The binder covers a patch of a bacterial extradiol dioxygenase made up of one face of a helix, the loop that follows it and a few nearby strand residues. Exposed nonpolar side chains run through this patch, with lysines around them.

Target sequence: MITGVHSLIYSTRPEKDRNFLLNILKLPNVDVGNGRLIFGLPPSEISIHSSTKNNIQEIYFMCEDINHFIKEMAKLKIMCSPIKDQGWGIISKLTLPGGGKISIYQPRHARPPQMKIKTSSKKKAVSKSKNSAIHKK

Starting binder, a 67-residue minibinder: GFSWAEFDRLFERFYEAAQAGDEEGELRVAREILEKARAELAKSTEPFQRLALQNIIEQVEIYLAAQ

Predicted complex (target, then binder):
Amino acid sequence: MITGVHSLIYSTRPEKDRNFLLNILKLPNVDVGNGRLIFGLPPSEISIHSSTKNNIQEIYFMCEDINHFIKEMAKLKIMCSPIKDQGWGIISKLTLPGGGKISIYQPRHARPPQMKIKTSSKKKAVSKSKNSAIHKK
Amino acid sequence: GFSWAEFDRLFERFYEAAQAGDEEGELRVAREILEKARAELAKSTEPFQRLALQNIIEQVEIYLAAQ
Repeated sequence: MITGVHSLIYSTRPEKDRNFLLNILKLPNVDVGNGRLIFGLPPSEISIHSSTKNNIQEIYFMCEDINHFIKEMAKLKIMCSPIKDQGWGIISKLTLPGGGKISIYQPRHARPPQMKIKTSSKKKAVSKSKNSAIHKK
Repeated sequence: GFSWAEFDRLFERFYEAAQAGDEEGELRVAREILEKARAELAKSTEPFQRLALQNIIEQVEIYLAAQ
């Protein structure tokens, strides 16, 4: 079965956009060779919308407080578009340092439950893991 | 009357100046956005419109202070 999603953003200035994800959004990451970074994301979701065409996929970042996010971007000289209420969320657009645009919104819809992480047994003959003392789904 | 399309055009002019490295143009358009947002807020009575205009004013003020 599927275990995750790997999203792609194509950029004409990928080093600038990687730096934004790394140093401004401070996303966790791994170097898979010569400075090519794969970034981790907070919990994600997918929805299916009606369209006259197949094979359209879009990436929207989500935030808890769009006004706060926009103020933090402004401190870094990054302006976001006027906020708009789309019913399902309050949306803005951010221009990445590489020149591309990406949407960000504060959701006003219910969000799906997170997938539960199966916990392994912690019983060992001679050792005890601190992980077993904090057991949460 | 009030038009979000006018703000969208102003923000596009801001982004165009920024991408071109036109620092003077970028600042000029930022001040233009601020002036228009303040003028429209003074006339606005619709709650979400007021919130959006206040957000524009705040982010532009923060941007200008960071220059």

Every structure and effect described here comes from computational prediction, and none has been measured.

The binder's first helix lays Trp4 and Phe11 against the target loop around Pro82, with Tyr15 reaching toward the target's Thr95. Its third helix runs from Phe48, beside the target's Ile83, to Ala66, beside the target's Lys77. Each step modifies the incumbent, the best design up to that point.

## Step 1: I62M

Think of I62M as a predicted downgrade to binding. The binder's Ile62, in its third helix, rests on Lys71, Ala74 and Lys75 of the target helix. Methionine lets go of Lys75. Nearby, binder Gln59 picks up Ala74, but binder Tyr63 loses the target's Met79. A branched, less flexible side chain may sit better on this helix face, and Ile62 stays.

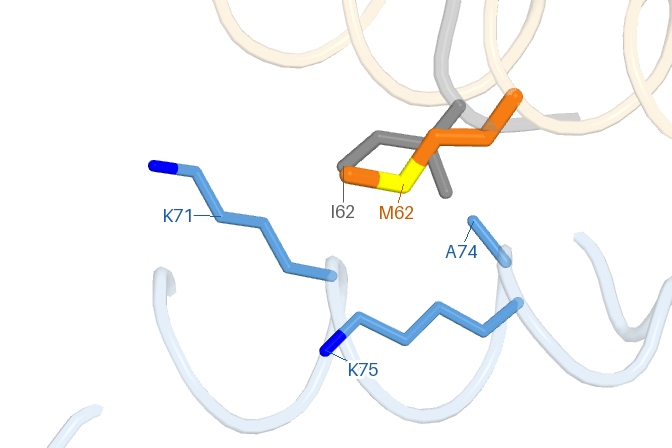
I62M beside Lys71, Ala74 and Lys75, with the old side chain in gray, the new one in orange and target residues in blue. In every panel, a dashed line is a polar contact in that particular model; some don't hold up in repeat predictions, and the text doesn't count them.

## Step 2: F11V+A66F

Here's my read on F11V+A66F: probably a loss in predicted affinity. The ring of binder Phe11 spans the target loop from Met79 through Pro82, whereas valine only grazes Met79 and Cys80. At position 66, phenylalanine gives up alanine's packing and backbone hydrogen bond with the target's Lys77 and leans on Lys75. Binder Phe7 gains contact with Pro82. Uncovering the loop looks costly, but either swap could be responsible, and both are dropped.

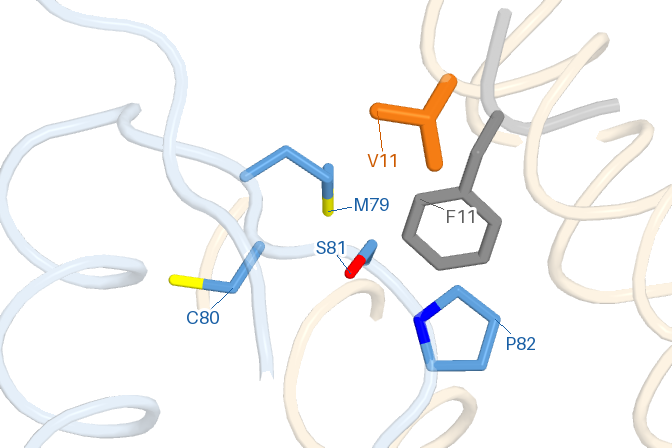
F11V against the target's Met79, Cys80, Ser81 and Pro82.

## Step 3: N55L

The way I see it, N55L is a gain for modelled binding. Asn55, in the binder's third helix, hydrogen-bonds to the target's Asn67 and touches Ile70. Leucine forfeits that bond but lies against Asn67, Ile70, Lys71 and Ile83, bridging the target's helix and loop. Binder Gln59 also settles onto Cys80, while Val60 leaves Met79. Covering the isoleucines with a nonpolar side chain is plausibly worth more than the hydrogen bond. Leu55 joins the incumbent.

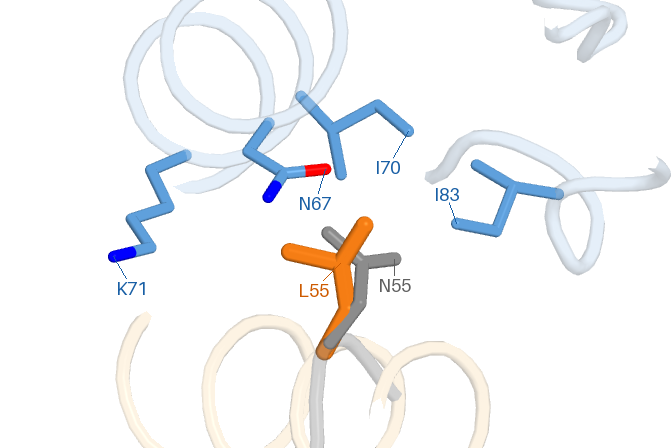
N55L among the target's Asn67, Ile70, Lys71 and Ile83.

## Step 4: Y15D

Grafting Y15D onto the incumbent is predicted to improve its grip on the target. Binder Tyr15 hydrogen-bonds to the backbone of the target's Met79 and lies against Thr95 and Lys101. Aspartate instead makes a hydrogen bond to Thr95 and a salt bridge with Lys101. This polar edge seems to suit a smaller hydrogen-bonding group better than a bulky ring, though this step cannot separate size from charge. Asp15 is carried forward.

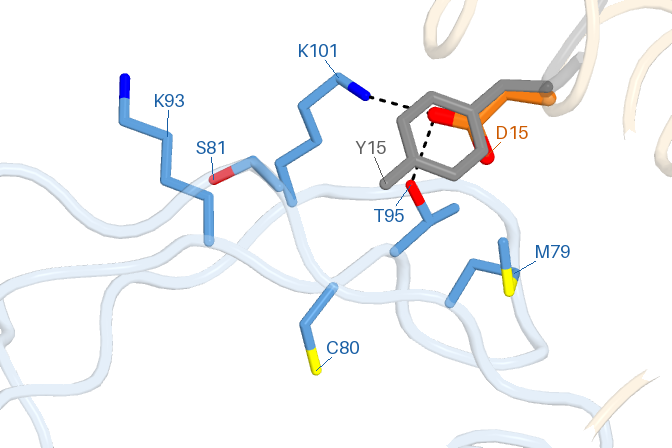
Y15D with the target's Met79, Cys80, Ser81, Lys93, Thr95 and Lys101.

## Step 5: Y63K

For the binder carrying Y63K, computed association with the target is disfavored relative to the incumbent. Tyr63, late in the binder's third helix, covers the target's Lys77 and Met79, while lysine holds only Met79. Binder Glu58 and Ala66 also lose their packing against Lys71 and Lys77, respectively. Removing a broad ring and putting a positive charge near the target's lysines could both hurt. Tyr63 remains.

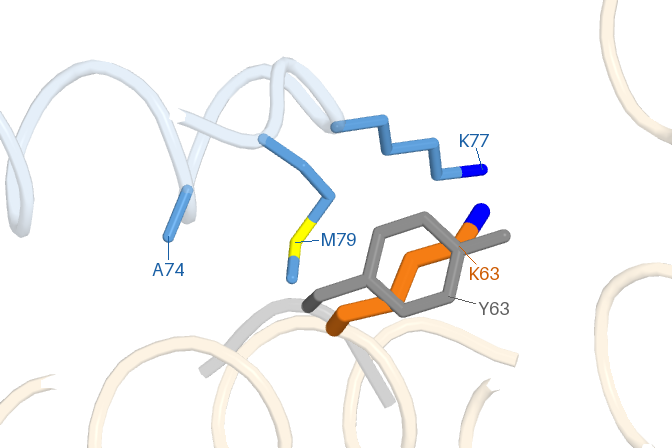
Y63K near the target's Ala74, Lys77 and Met79.

## Step 6: Q67N

Think of Q67N as a neutral swap for predicted binding. The binder's last residue lies just beyond its third helix and touches the target's Lys77 with either amide side chain. The shorter one evidently reaches well enough, and the incumbent keeps Gln67.

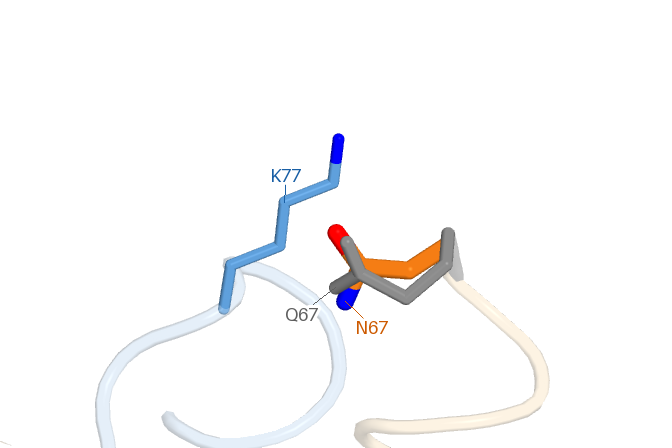
Q67N next to the target's Lys77.

## Step 7: Q59Y

Here's my read on Q59Y: affinity probably falls in the model. Binder Gln59 sits mid-interface, against the target's Ile70, Met79 and Cys80, and hydrogen-bonds to the Cys80 backbone. Tyrosine keeps that bond, adds one to the Ser81 backbone and trades Cys80 packing for Lys71. However, binder Leu55 comes off Ile70. The ring may crowd a neighbor whose packing matters more than the added bond. Gln59 stays.

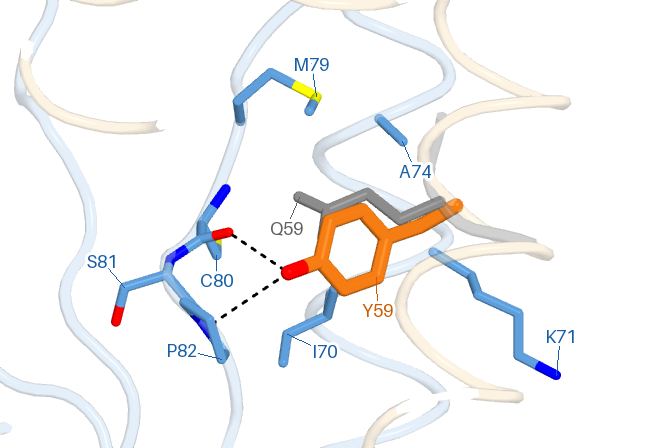
Q59Y with the target's Ile70, Lys71, Ala74 and Met79 through Pro82.

## Step 8: F7L

The way I see it, F7L is a non-event for computed binding. Phe7, in the binder's first helix, only brushes the target's Pro82, and leucine makes no lasting contact. Binder Trp4 and Phe11 probably cover that proline adequately already. The swap is not kept.

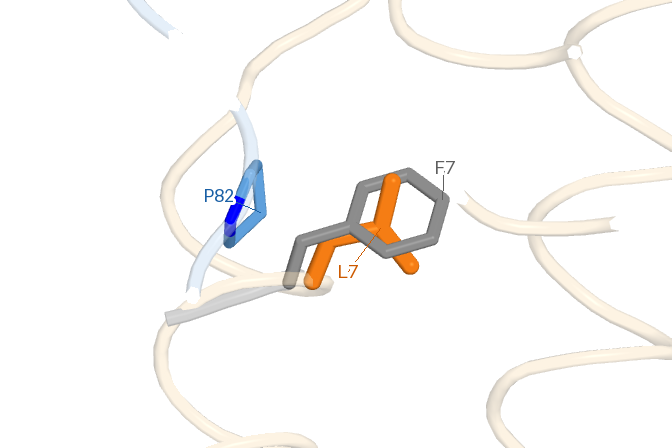
F7L near the target's Pro82.

## Step 9: E26K+L55V

Grafting E26K+L55V onto the incumbent leaves its predicted grip about the same. Position 26, in the binder's second helix, stays clear of the target with either charge. Val55 retains the target's Ile70 and Ile83 but loses Asn67 and Lys71, while binder Leu51 comes against Ile83. This suggests that covering the isoleucines is the main job at position 55, although valine is not tested alone. Glu26 and Leu55 remain.

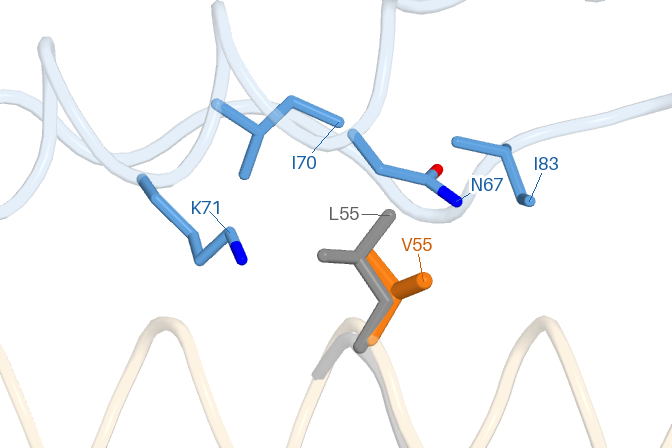
L55V among the target's Asn67, Ile70, Lys71 and Ile83.

## Step 10: Q19E+F48E

With Q19E+F48E, the modelled association is less favorable than the incumbent's. At binder position 19, a hydrogen bond to the target's Arg13 becomes a salt bridge. At position 48, early in the third helix, phenylalanine's packing on the target's Ile83, Lys84 and Asp85 disappears, and glutamate sits close to the likewise negative Asp85. Lost packing and repulsion there are the likelier cause, but the swaps are not separated. Neither is kept.

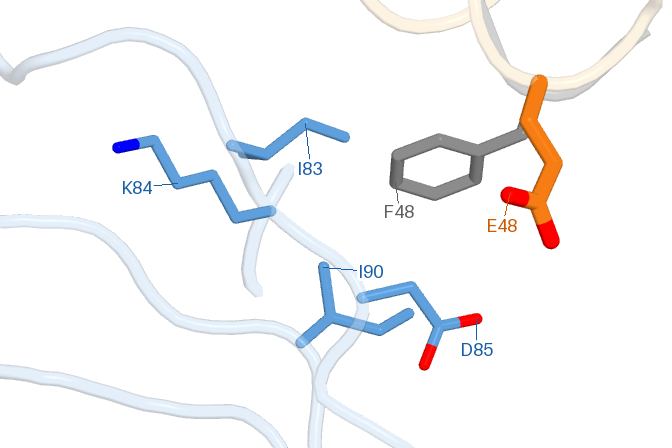
F48E beside the target's Ile83, Lys84, Asp85 and Ile90.

## Step 11: F14H+L51E

Think of F14H+L51E as an expected upgrade to binding. In the binder's first helix, His14 rests on the target's Met79 just as phenylalanine does. In the third, Leu51 has no stable target contact in the incumbent, whereas glutamate hydrogen-bonds to Asn67 and lies against Ile83. Binder Gln19 loses its bond to Arg13. Glu51 offers the more visible explanation, giving Asn67 a polar partner again, but His14 may contribute too. Both enter the incumbent.

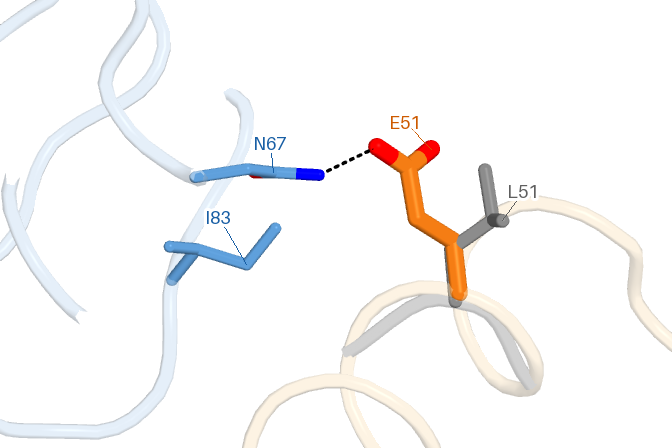
L51E with the target's Asn67 and Ile83.

## Step 12: D15Q

Here's my read on D15Q: probably no real difference in predicted affinity. Glutamine preserves binder Asp15's hydrogen bond and packing with the target's Thr95 but lacks the salt bridge to Lys101. The gain in step 4 therefore seems to owe more to bonding with Thr95, or to shedding the ring, than to negative charge. Asp15 stays.

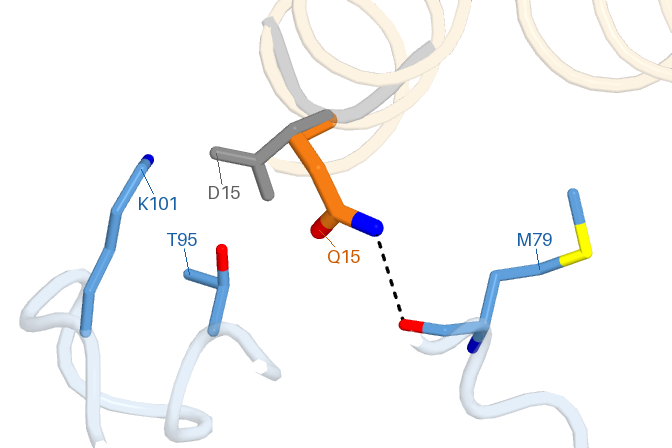
D15Q near the target's Met79, Thr95 and Lys101.

## Step 13: Y63M+A66W

The way I see it, Y63M+A66W is a loss for modelled binding. Binder Met63 keeps tyrosine's contacts with the target's Lys77 and Met79 and adds Ala74, which binder Gln59 now touches too. Trp66 merely skims Lys75 and Lys77, where alanine sits against Lys77. As in step 2, a large ring at position 66 belongs to a losing pair, but the missing tyrosine could matter as much. Both swaps are dropped.

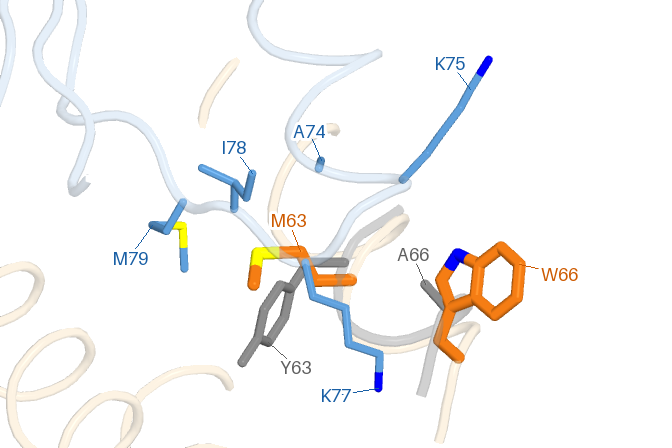
Y63M+A66W with the target's Ala74, Lys75, Lys77, Ile78 and Met79.

## Step 14: L55F

Grafting L55F onto the incumbent is expected to loosen its grip. Phenylalanine touches the same target residues as leucine, so the differences lie elsewhere. Binder Trp4 leaves Pro82, Asp15 no longer rests on Thr95 and Phe48 comes off Ile83, while Ala66 gains Lys75. My inference is that the ring is too large here and shifts the whole binder. Leu55 is retained.

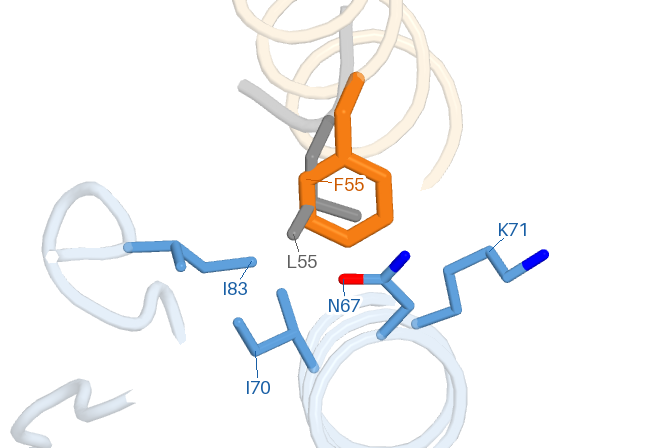
L55F among the target's Asn67, Ile70, Lys71 and Ile83.

## Step 15: A66V

For the binder carrying A66V, predicted association is on par with the incumbent. At the end of the binder's third helix, valine exchanges alanine's contact with the target's Lys77 for one with Lys75. A modest increase in size appears tolerable but brings no benefit, so Ala66 stays.

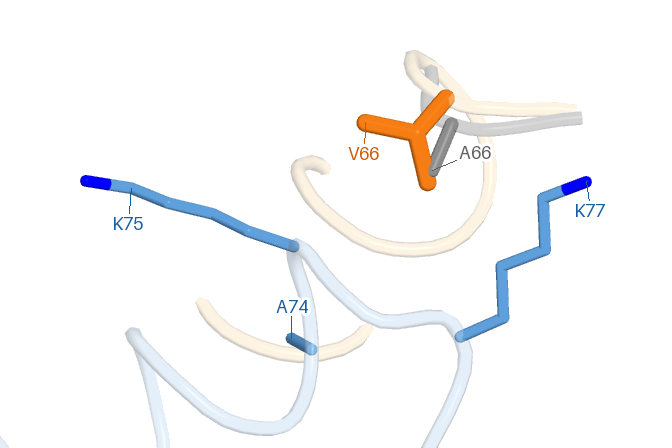
A66V near the target's Ala74, Lys75 and Lys77.

## Step 16: E58S

Think of E58S as neutral for computed binding. Binder Glu58 lies along the target's Lys71 and forms a salt bridge with it, while serine hardly reaches it. Exposed salt bridges often contribute little because water competes for both charges, which may apply here. The incumbent keeps Glu58.

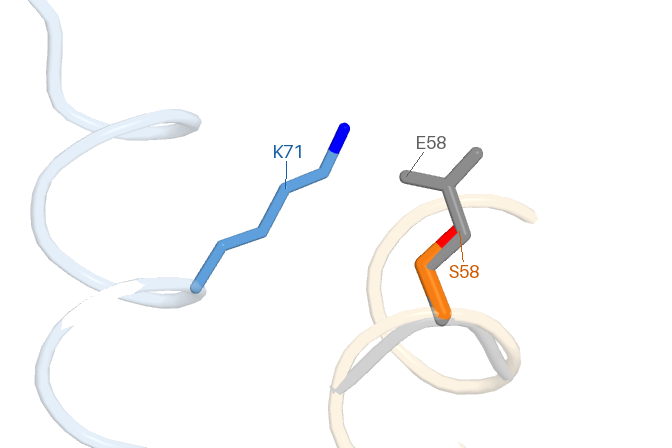
E58S beside the target's Lys71.

## The resulting design

The best design overall carries F14H+Y15D+L51E+N55L. It is predicted to bind far better than the starting binder, and its interface is modelled with confidence.

Final binder: GFSWAEFDRLFERHDEAAQAGDEEGELRVAREILEKARAELAKSTEPFQREALQLIIEQVEIYLAAQ

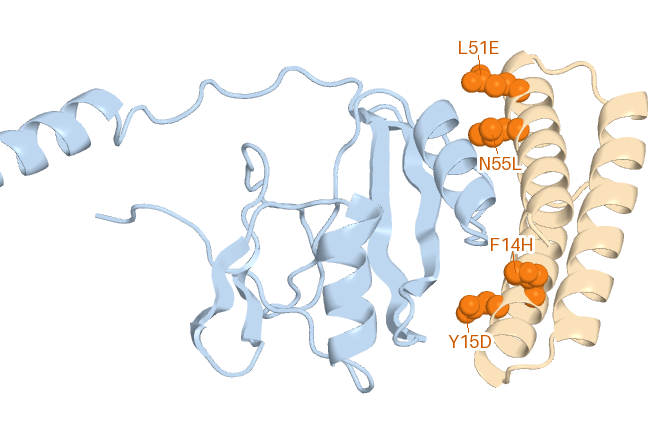
The final complex, with the target in pale blue, the binder in pale orange and side chains that differ from the start as orange spheres.

## What this target wants

The predictions favor close nonpolar coverage of the target's Ile70, Met79, Pro82 and Ile83. Binder position 55 does best with a medium aliphatic side chain: leucine beats both asparagine and phenylalanine, and valine appears tolerable. Around it, the models favor Gln59 bonded to the Cys80 backbone, Ile62 on the target helix and Tyr63 over Lys77 and Met79. The rings of binder Phe11 and Phe48 also look worth keeping, though each is replaced only within a pair.

At the edges, the predictions favor polar partners: aspartate or glutamine at binder position 15 for the target's Thr95, and Glu51 for Asn67, supported only in combination with His14. Salt bridges from positions 15 and 58 each appear dispensable, and positions 7 and 67 accept conservative swaps.

They disfavor large rings at binder positions 55 and 59, methionine at 62 and lysine at 63. With less certainty, they also argue against a bulky ring at 66 and an acid at 48, next to the target's Asp85.